Substitutions in a minibinder against a DksA/TraR zinc finger protein

The target was a zinc finger DksA/TraR C4-type domain-containing protein from the Parcubacteria group.

Target sequence: MGEIKMTKEEIKKYKGVLEQEKARLEKEVAEHEKLVDFGVDIDGADEEADEAEEMGNQMAISHDLRKRLTEIEGAFDRMKNGTYGKCVRCGGEISKEVLEIVPESELCAKCKKAG

Starting binder: PMPASVEARLEEYRAMVERYKKMTDPKEAERLFNELLKIHADLRNIGMAMPDTPEVQRLRRWNHSLIMETLNAQ

Structure prediction before any mutation:
């Protein structure tokens, strides 16, 4: 029985998935940040209150999306330096079950739960 | 617009995530986790096949958020 090891084909698959997701998220970030720019330029008391709430929602979405983009870039770095699939906290393997769902994950399930 | 069947599936998914987070029976928790993985994959494929509208973007964000909750509760 050979050791379970991530193949070049599996890494290439996950990289392709992440590249596609990165492009999608980048477009989405640009869309939300464009709406924030328009809200800053609009004046009016009642409109400003509604625009402030909408701007807050758009900024929150943009921040979450940018965090995911950072995680994806981290996954690319780990693919490049040969540590992809290893938990950055404990060094244990991240299950392929997790990577099929969240290929950008840097933590195993145990370390995600521990915080 | 988002098909009603997809919206119903997403609400089902959200409810099942809450059940998983509260499940204490290891055998049932494993079964729910595997079911959640299948639902997540189905919704991801649906979202990838749909036009990139604000509603579909919201689906993708919600699906991602729910699976992250599932993984963090594992």
């Amino acid at each position: 029985m050979g050791e379970i090891k991530m193949t070049k084909e599996e890494i290439k698959k996950y990289k392709g998935v992440l590249e596609q997701e990165k492009a999608r998220l980048e477009k989405e970030v640009a869309e939300h940040e464009k709406l924030v720019d328009f809200g800053v330029d609009i004046d009016g008391a009642d409109e400003e209150a509604d625009e402030a709430e909408e701007m807050g929602n758009q900024m929150a979405i943009s921040h979450d999306l940018r965090k995911r983009l950072t995680e994806i870039e981290g996954a690319f770095d780990r693919m490049k330096n040969g540590t992809y699939g290893k938990c950055v906290r404990c060094g244990g393997e991240i299950s392929k079950e997790v990577l099929e769902i969240v290929p950008e994950s840097e933590l195993c399930a145990k370390c995600k739960k521990a915080g | 617009p988002m098909p009603a069947s997809v919206e119903a599936r997403l609400e089902e998914y959200r409810a099942m995530v809450e059940r998983y987070k509260k499940m204490t029976d290891p055998k049932e928790a494993e079964r729910l986790f595997n079911e959640l993985l299948k639902i997540h994959a189905d919704l991801r494929n649906i979202g990838m096949a749909m036009p990139d509208t604000p509603e579909v973007q919201r689906l993708r964000r919600w699906n991602h958020s729910l699976i992250m909750e599932t993984l963090n509760a594992q």

All structures and binding outcomes here were computed, and none was measured.

1. Changing the binder's arginine 44 to tyrosine, in helix 2, left predicted binding essentially unchanged. The arginine had hydrogen-bonded to the backbone of target Glu100, whereas the tyrosine found no lasting partner. Binder Leu71 also lost its packing against target Val102. Neither contact appeared essential here, but the starting design remained the parent.

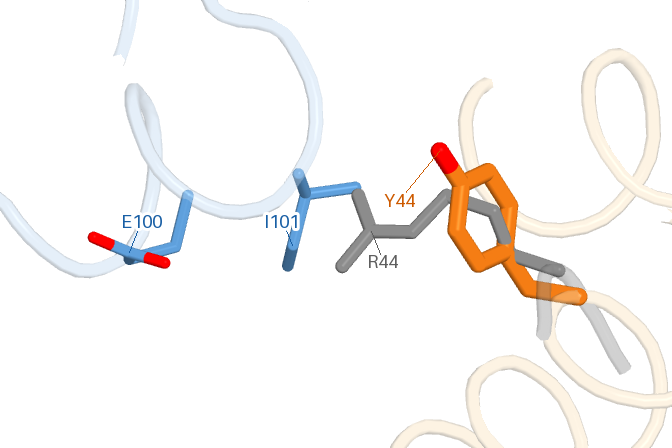
Arginine 44 to tyrosine near target Glu100 and Ile101, with the old side chain gray, the new one orange and target residues blue. The close-ups each come from a single predicted structure, whose polar contacts are dashed; some don't hold up in repeat predictions, and the text doesn't count them.

2. Leucine 71 to lysine, in helix 3, greatly reduced predicted binding. The leucine had rested against Val102 in a target loop, and the mutant could not be placed reliably on the target. A charged amine was probably a poor match for that nonpolar surface. The substitution was dropped.

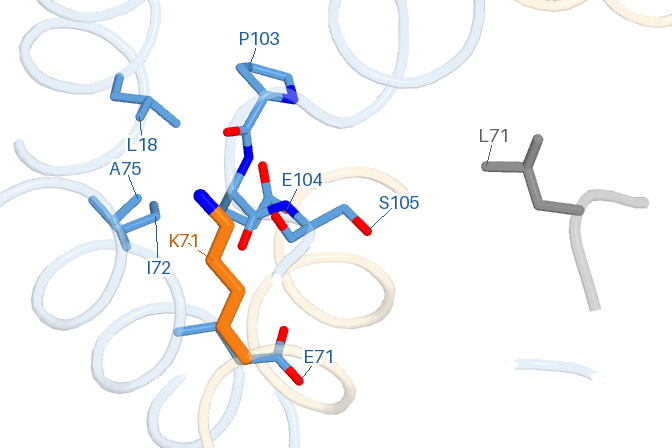
Leucine 71 to lysine, overlaid on the parent's pose, with target residues including Pro103, Glu104 and Ser105.

3. Leucine 71 to valine with asparagine 72 to valine, both in helix 3, was expected to hurt. Val71 lost the packing on target Val102 and only grazed Ala109 and Lys112, while position 72 stayed marginal, brushing target Lys113. Valine is shorter than leucine and less suited to helices, either of which may have mattered. Neither substitution was kept.

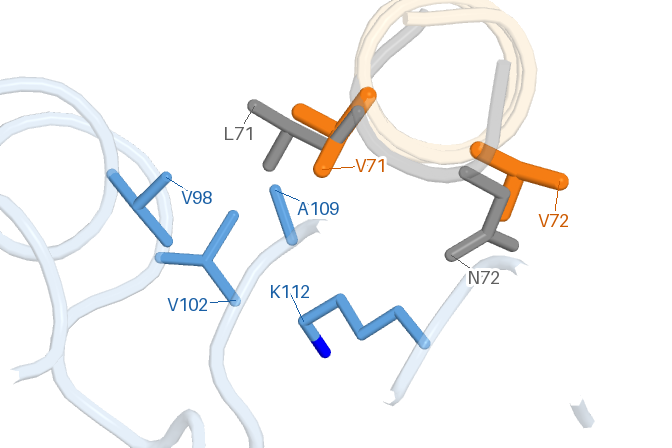
Leucine 71 to valine and asparagine 72 to valine, with target Val102, Ala109 and Lys112.

4. Asparagine 72 to glutamine and glutamine 74 to phenylalanine, at the binder's C-terminal end, made little predicted difference. Gln72 skimmed target Lys112 and Lys113 as the asparagine had. Phe74 turned glancing contacts into packing on target Ala109 and a backbone hydrogen bond to Lys113, but binder Leu37 lost its packing on target Ile101. Gain and loss may have cancelled, and the parent stood.

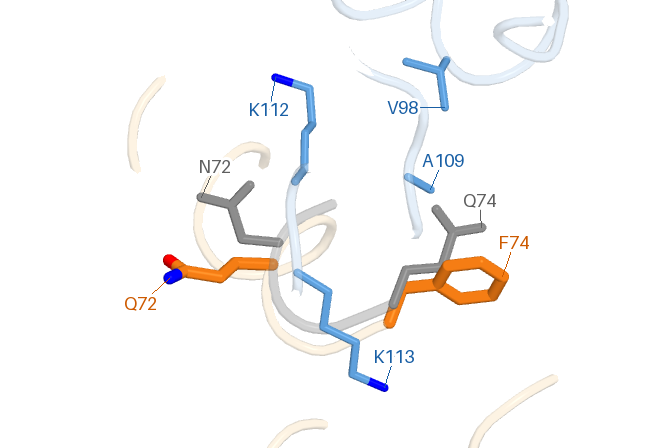
Glutamine 74 to phenylalanine and asparagine 72 to glutamine, with target Ala109, Lys112 and Lys113.

5. Histidine 40 to phenylalanine in helix 2, with methionine 68 to glutamine in helix 3, improved predicted binding. The contacts did not explain why. His40 had packed on target Ile101, yet Phe40 made no persistent contact in this model, and Gln68 only brushed target Val102 and Lys112 where the methionine had packed on Val102. Neither substitution could be credited alone, and both passed into the new parent.

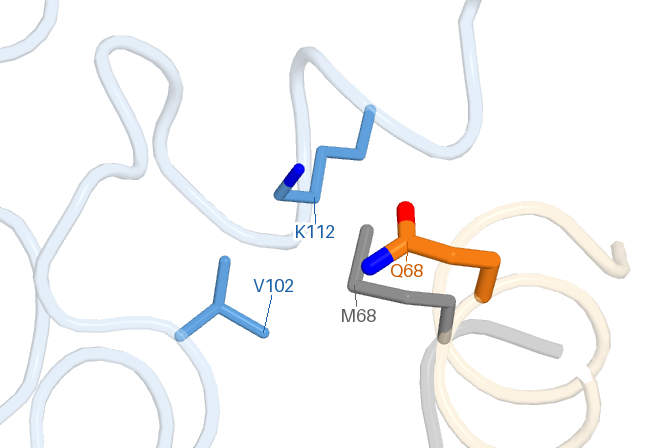
Methionine 68 to glutamine, with target Val102 and Lys112.

6. For alanine 41 to glutamate in helix 2, with histidine 64 to phenylalanine in helix 3, the predicted effect was strongly negative. No dependable complex emerged. Ala41 had lain at the edge of target Ile101, an awkward neighbor for a carboxylate. His64 had packed on and hydrogen-bonded to target Arg68, and a phenyl ring cannot make the same bond. Either could have been responsible, and both were discarded.

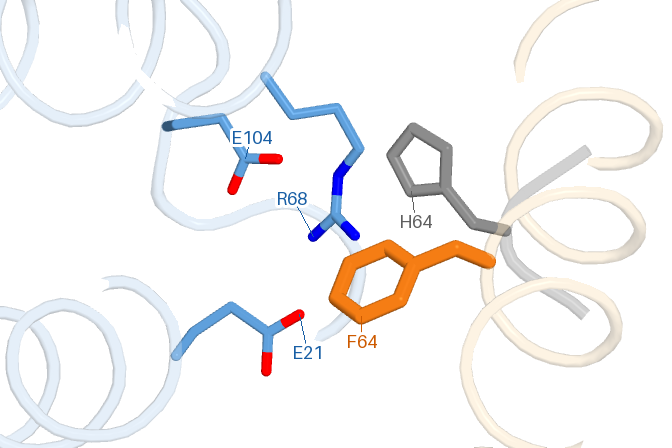
Histidine 64 to phenylalanine, with target Glu21, Arg68 and Glu104.

7. Predicted binding was reduced by glutamine 57 to tyrosine with asparagine 72 to tyrosine, both in helix 3. Tyr57 packed on target Glu28 and Glu31 but lacked the glutamine's hydrogen bond to Glu31. Tyr72 settled against target Ala109 and Lys112, closer than the asparagine's light touch. Elsewhere, binder Asp52 gained packing on target Lys27, and binder Arg61 lost a hydrogen bond to target His32. Extra packing apparently did not repay the lost polar bonds, and the parent was retained.

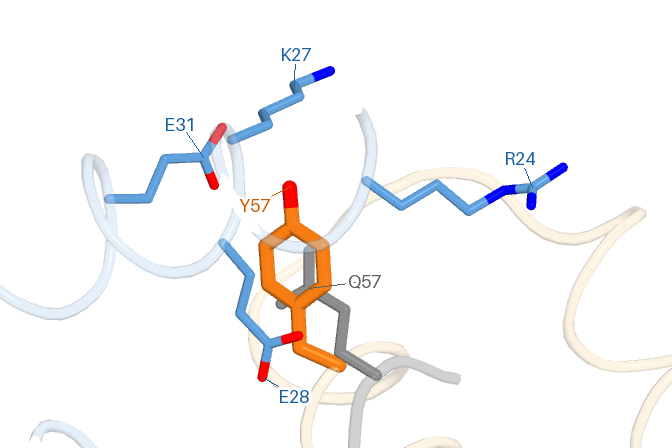
Glutamine 57 to tyrosine, with target Lys27, Glu28 and Glu31.

8. Methionine 48 to tyrosine, in helix 2, was expected to hurt binding. The methionine had only grazed target Gln20, while the tyrosine hydrogen-bonded to Glu21 and packed on Arg24. However, the bond from binder Arg61 to target His32 disappeared again. The rigid ring may have shifted the binder, improving its own surroundings at the expense of another site. It was not carried forward.

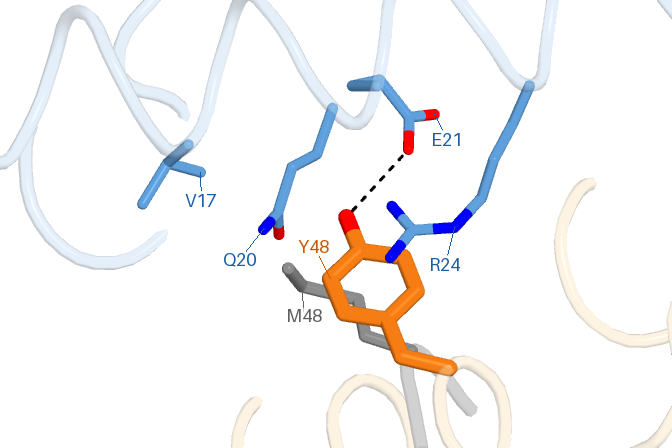
Methionine 48 to tyrosine, with target Gln20, Glu21 and Arg24.

9. With leucine 59 to glutamine, in helix 3, the predicted effect was positive. Neither side chain made a lasting contact with the target. Elsewhere, though, binder Arg44 gained packing on target Ile101 and Pro103, and binder Met48 on target Val17. The benefit was presumably indirect, perhaps a small adjustment in how helix 2 sat. This mutant became the parent.

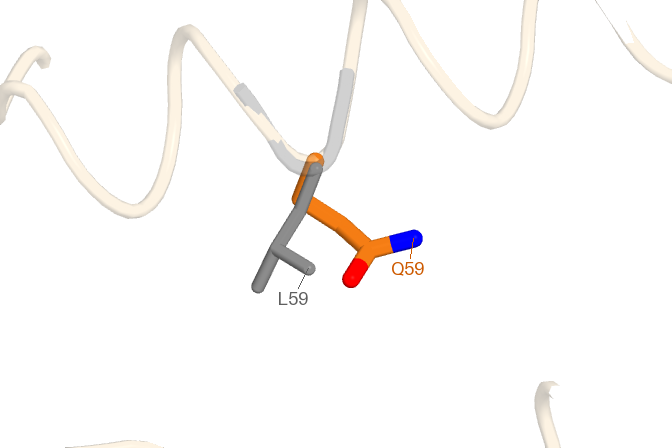
Leucine 59 to glutamine, with no target residue near enough to be drawn.

10. Arginine 31 to alanine in helix 2, with glutamine 74 to asparagine at the C-terminus, left predicted binding about the same. Position 31 had no regular target partner before or after, and either amide at 74 only brushed target Lys113. Binder Tyr20 gained a hydrogen bond to that lysine, without evident benefit. The parent did not change.

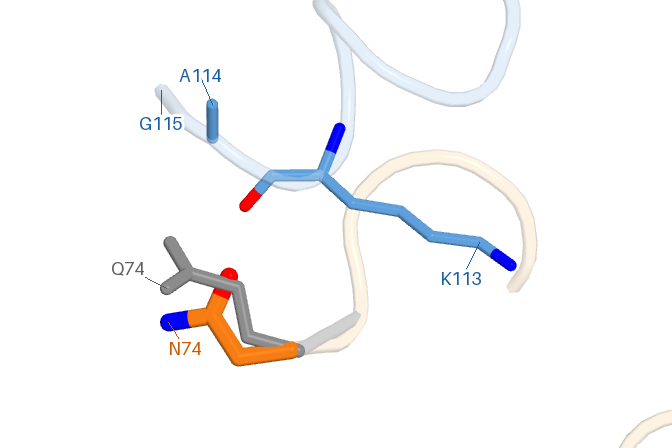
Glutamine 74 to asparagine, with target Lys113, Ala114 and Gly115.

11. Glutamate 12 to alanine in helix 1, with asparagine 72 to threonine in helix 3, reduced predicted binding. Position 12 stayed out of steady contact, and Thr72 skimmed target Lys112 and Lys113 as before. Binder Tyr20 gained a hydrogen bond to target Lys113, and binder Leu37 packed on target Glu97. However, binder Arg44 traded its packing on target Ile101 and Pro103 for a bond to the Glu100 backbone, and binder Met48 lost its packing on target Val17. This undid the packing gained in mutant 9, a plausible reason for the decline. The pair was set aside.

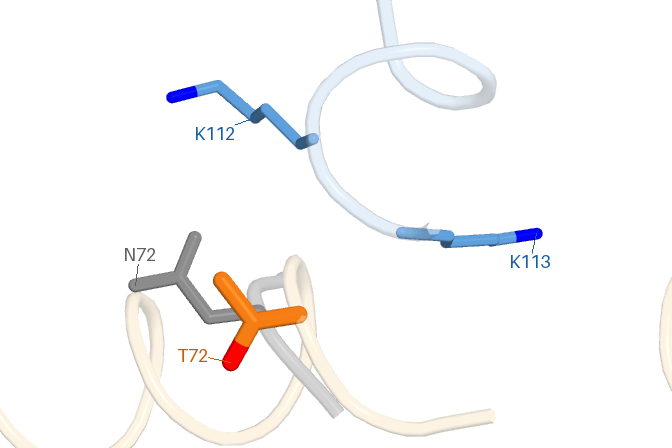
Asparagine 72 to threonine, with target Lys112 and Lys113.

12. Phenylalanine 33 to isoleucine and arginine 44 to asparagine, both in helix 2, were together expected to hurt badly. The mutant's position on the target became uncertain. Phe33 had packed on target Lys113, and Arg44 on target Ile101 and Pro103, so the smaller replacements may have lacked the reach. Tyrosine had been tolerated at 44 in the starting design, which argued against a strict need for arginine. Neither substitution was adopted.

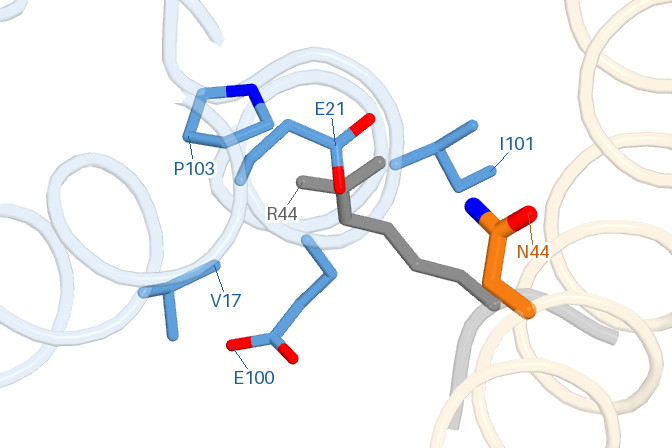
Arginine 44 to asparagine, with target Glu21, Ile101 and Pro103.

13. Predicted binding fell sharply with glutamine 57 to asparagine and leucine 71 to lysine in helix 3. No trustworthy binding arrangement was found. In the parent, Gln57 had packed on target Glu28 and hydrogen-bonded to Glu31, while Leu71 lay against target Ile101 and Lys112. Lys71 alone had been as damaging in mutant 2, so it could account for the result, leaving the shorter amide's effect unknown. The parent was kept.

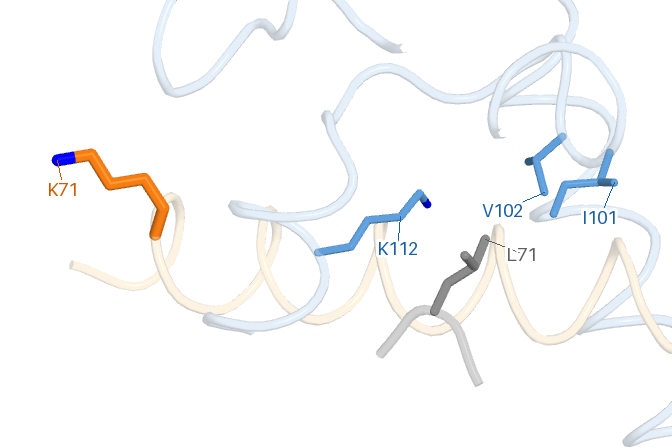
Leucine 71 to lysine, overlaid on the parent's pose, with target Ile101, Val102 and Lys112.

14. Histidine 64 to isoleucine in helix 3, with glutamine 74 to glutamate at the C-terminus, had a strongly negative predicted effect. The complex could not be modelled with confidence. His64 had packed on target Arg68, whereas Gln74 had only grazed target Lys113. Position 74 had tolerated other residues, so suspicion fell on the nonpolar replacement at 64, as in mutant 6, though it was never tested alone. Both substitutions were dropped.

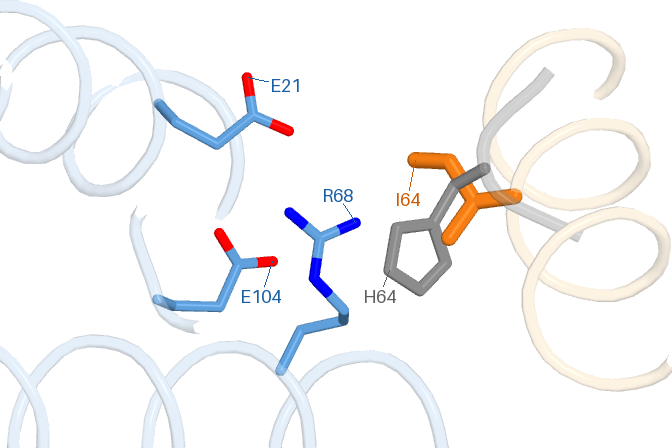
Histidine 64 to isoleucine, with target Glu21, Arg68 and Glu104.

15. Tyrosine 13 to alanine in helix 1, with glutamine 74 to asparagine, was expected to help. Position 13 had no stable target contact in either form, and position 74 still just brushed target Lys113. Binder Leu37 gained packing on target Glu97, while binder Arg44 came near the like-charged target Arg68. Asn74 had brought no gain in mutant 10, hinting at an indirect effect of Ala13, but the contacts offered no clear explanation. Both entered the new parent.

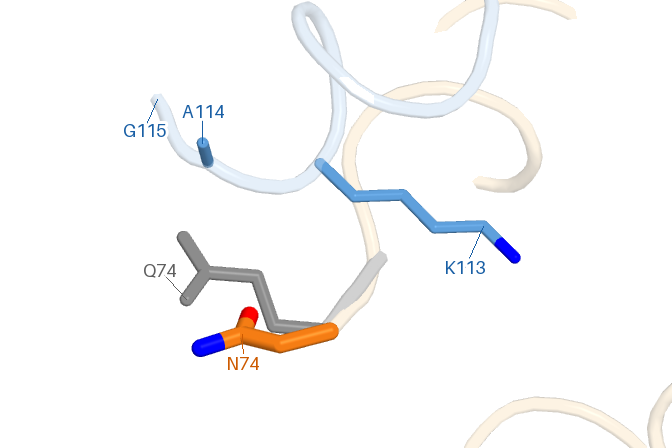
Glutamine 74 to asparagine, with target Lys113, Ala114 and Gly115.

16. Methionine 48 to tyrosine in helix 2, with arginine 61 to glutamine in helix 3, greatly reduced predicted binding. Tyr48 packed on target Arg24, which the methionine had only skimmed. Arg61 had formed a salt bridge with target Glu28, hydrogen-bonded to His32 and packed on Ile61 and Leu65; the shorter, neutral glutamine merely grazed target Leu65 and Arg68. Binder Arg44 also moved off target Ile101 and Arg68. Tyr48 had hurt less on its own in an earlier parent, so losing Arg61 probably added to the damage. The mutant was discarded.

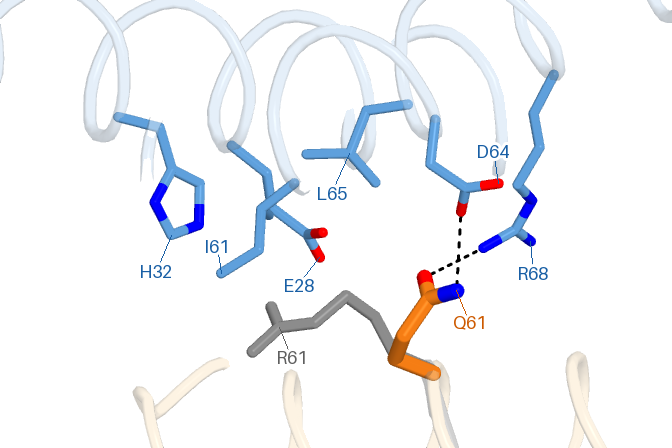
Arginine 61 to glutamine, with target Glu28, His32, Ile61 and Leu65.

17. For leucine 37 to histidine in helix 2, with asparagine 74 to glutamine, the predicted effect was severely negative. The binder could no longer be positioned reliably. Leu37 had packed on target Glu97 and Ile101, while Asn74 had only brushed target Lys113. Since earlier parents carried Gln74, the likelier cause was the polar histidine ring against nonpolar Ile101. The parent stayed.

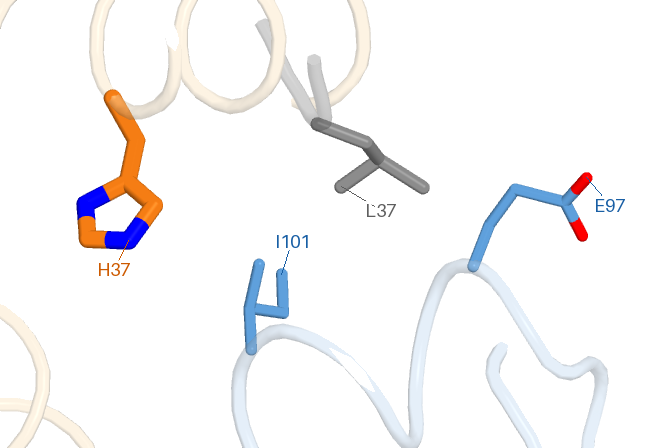
Leucine 37 to histidine, overlaid on the parent's pose, with target Glu97 and Ile101.

The best design was mutant 15, with predicted binding far better than at the start and a confidently modelled interface. It carried Ala13, Phe40, Gln59, Gln68 and Asn74.

Final binder: PMPASVEARLEEARAMVERYKKMTDPKEAERLFNELLKIFADLRNIGMAMPDTPEVQRQRRWNHSLIQETLNAN

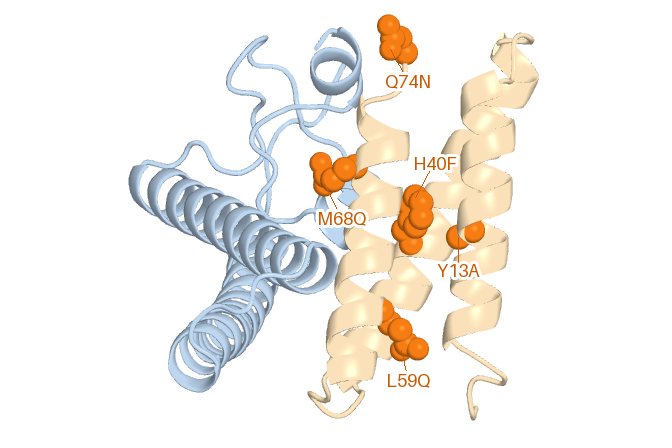
The whole final complex, with the target pale blue, the binder pale orange and side chains that differ from the start as orange spheres.

The predictions favored nonpolar packing around target Ile101, supplied in the final model by binder Leu37, Phe40, Ile67 and the long stem of Arg44, which also formed a salt bridge with target Glu21. Next to this patch, they favored leucine at binder position 71, against target Lys112, and retaining binder Phe33 and Tyr20 at target Lys113.

On the target's charged helical face, they favored polar side chains with enough reach. Binder Arg61 stood out, pairing its charge with target Glu28, bonding to His32 and laying its stem on Ile61 and Leu65. It was flanked by binder Gln57 at target Glu31 and binder His64 at target Arg68, with binder Asp52 bridging to target Lys27.

The predictions disfavored lysine at binder position 71 and tyrosine at 48, each tested alone. Less certainly, because they came in pairs, they argued against histidine at 37, nonpolar residues at 64 and shortening positions 33, 44, 61 or 71. Adding contacts with larger rings was not enough, whereas a substitution away from the target, glutamine at 59, improved predicted binding with the main contact residues left in place.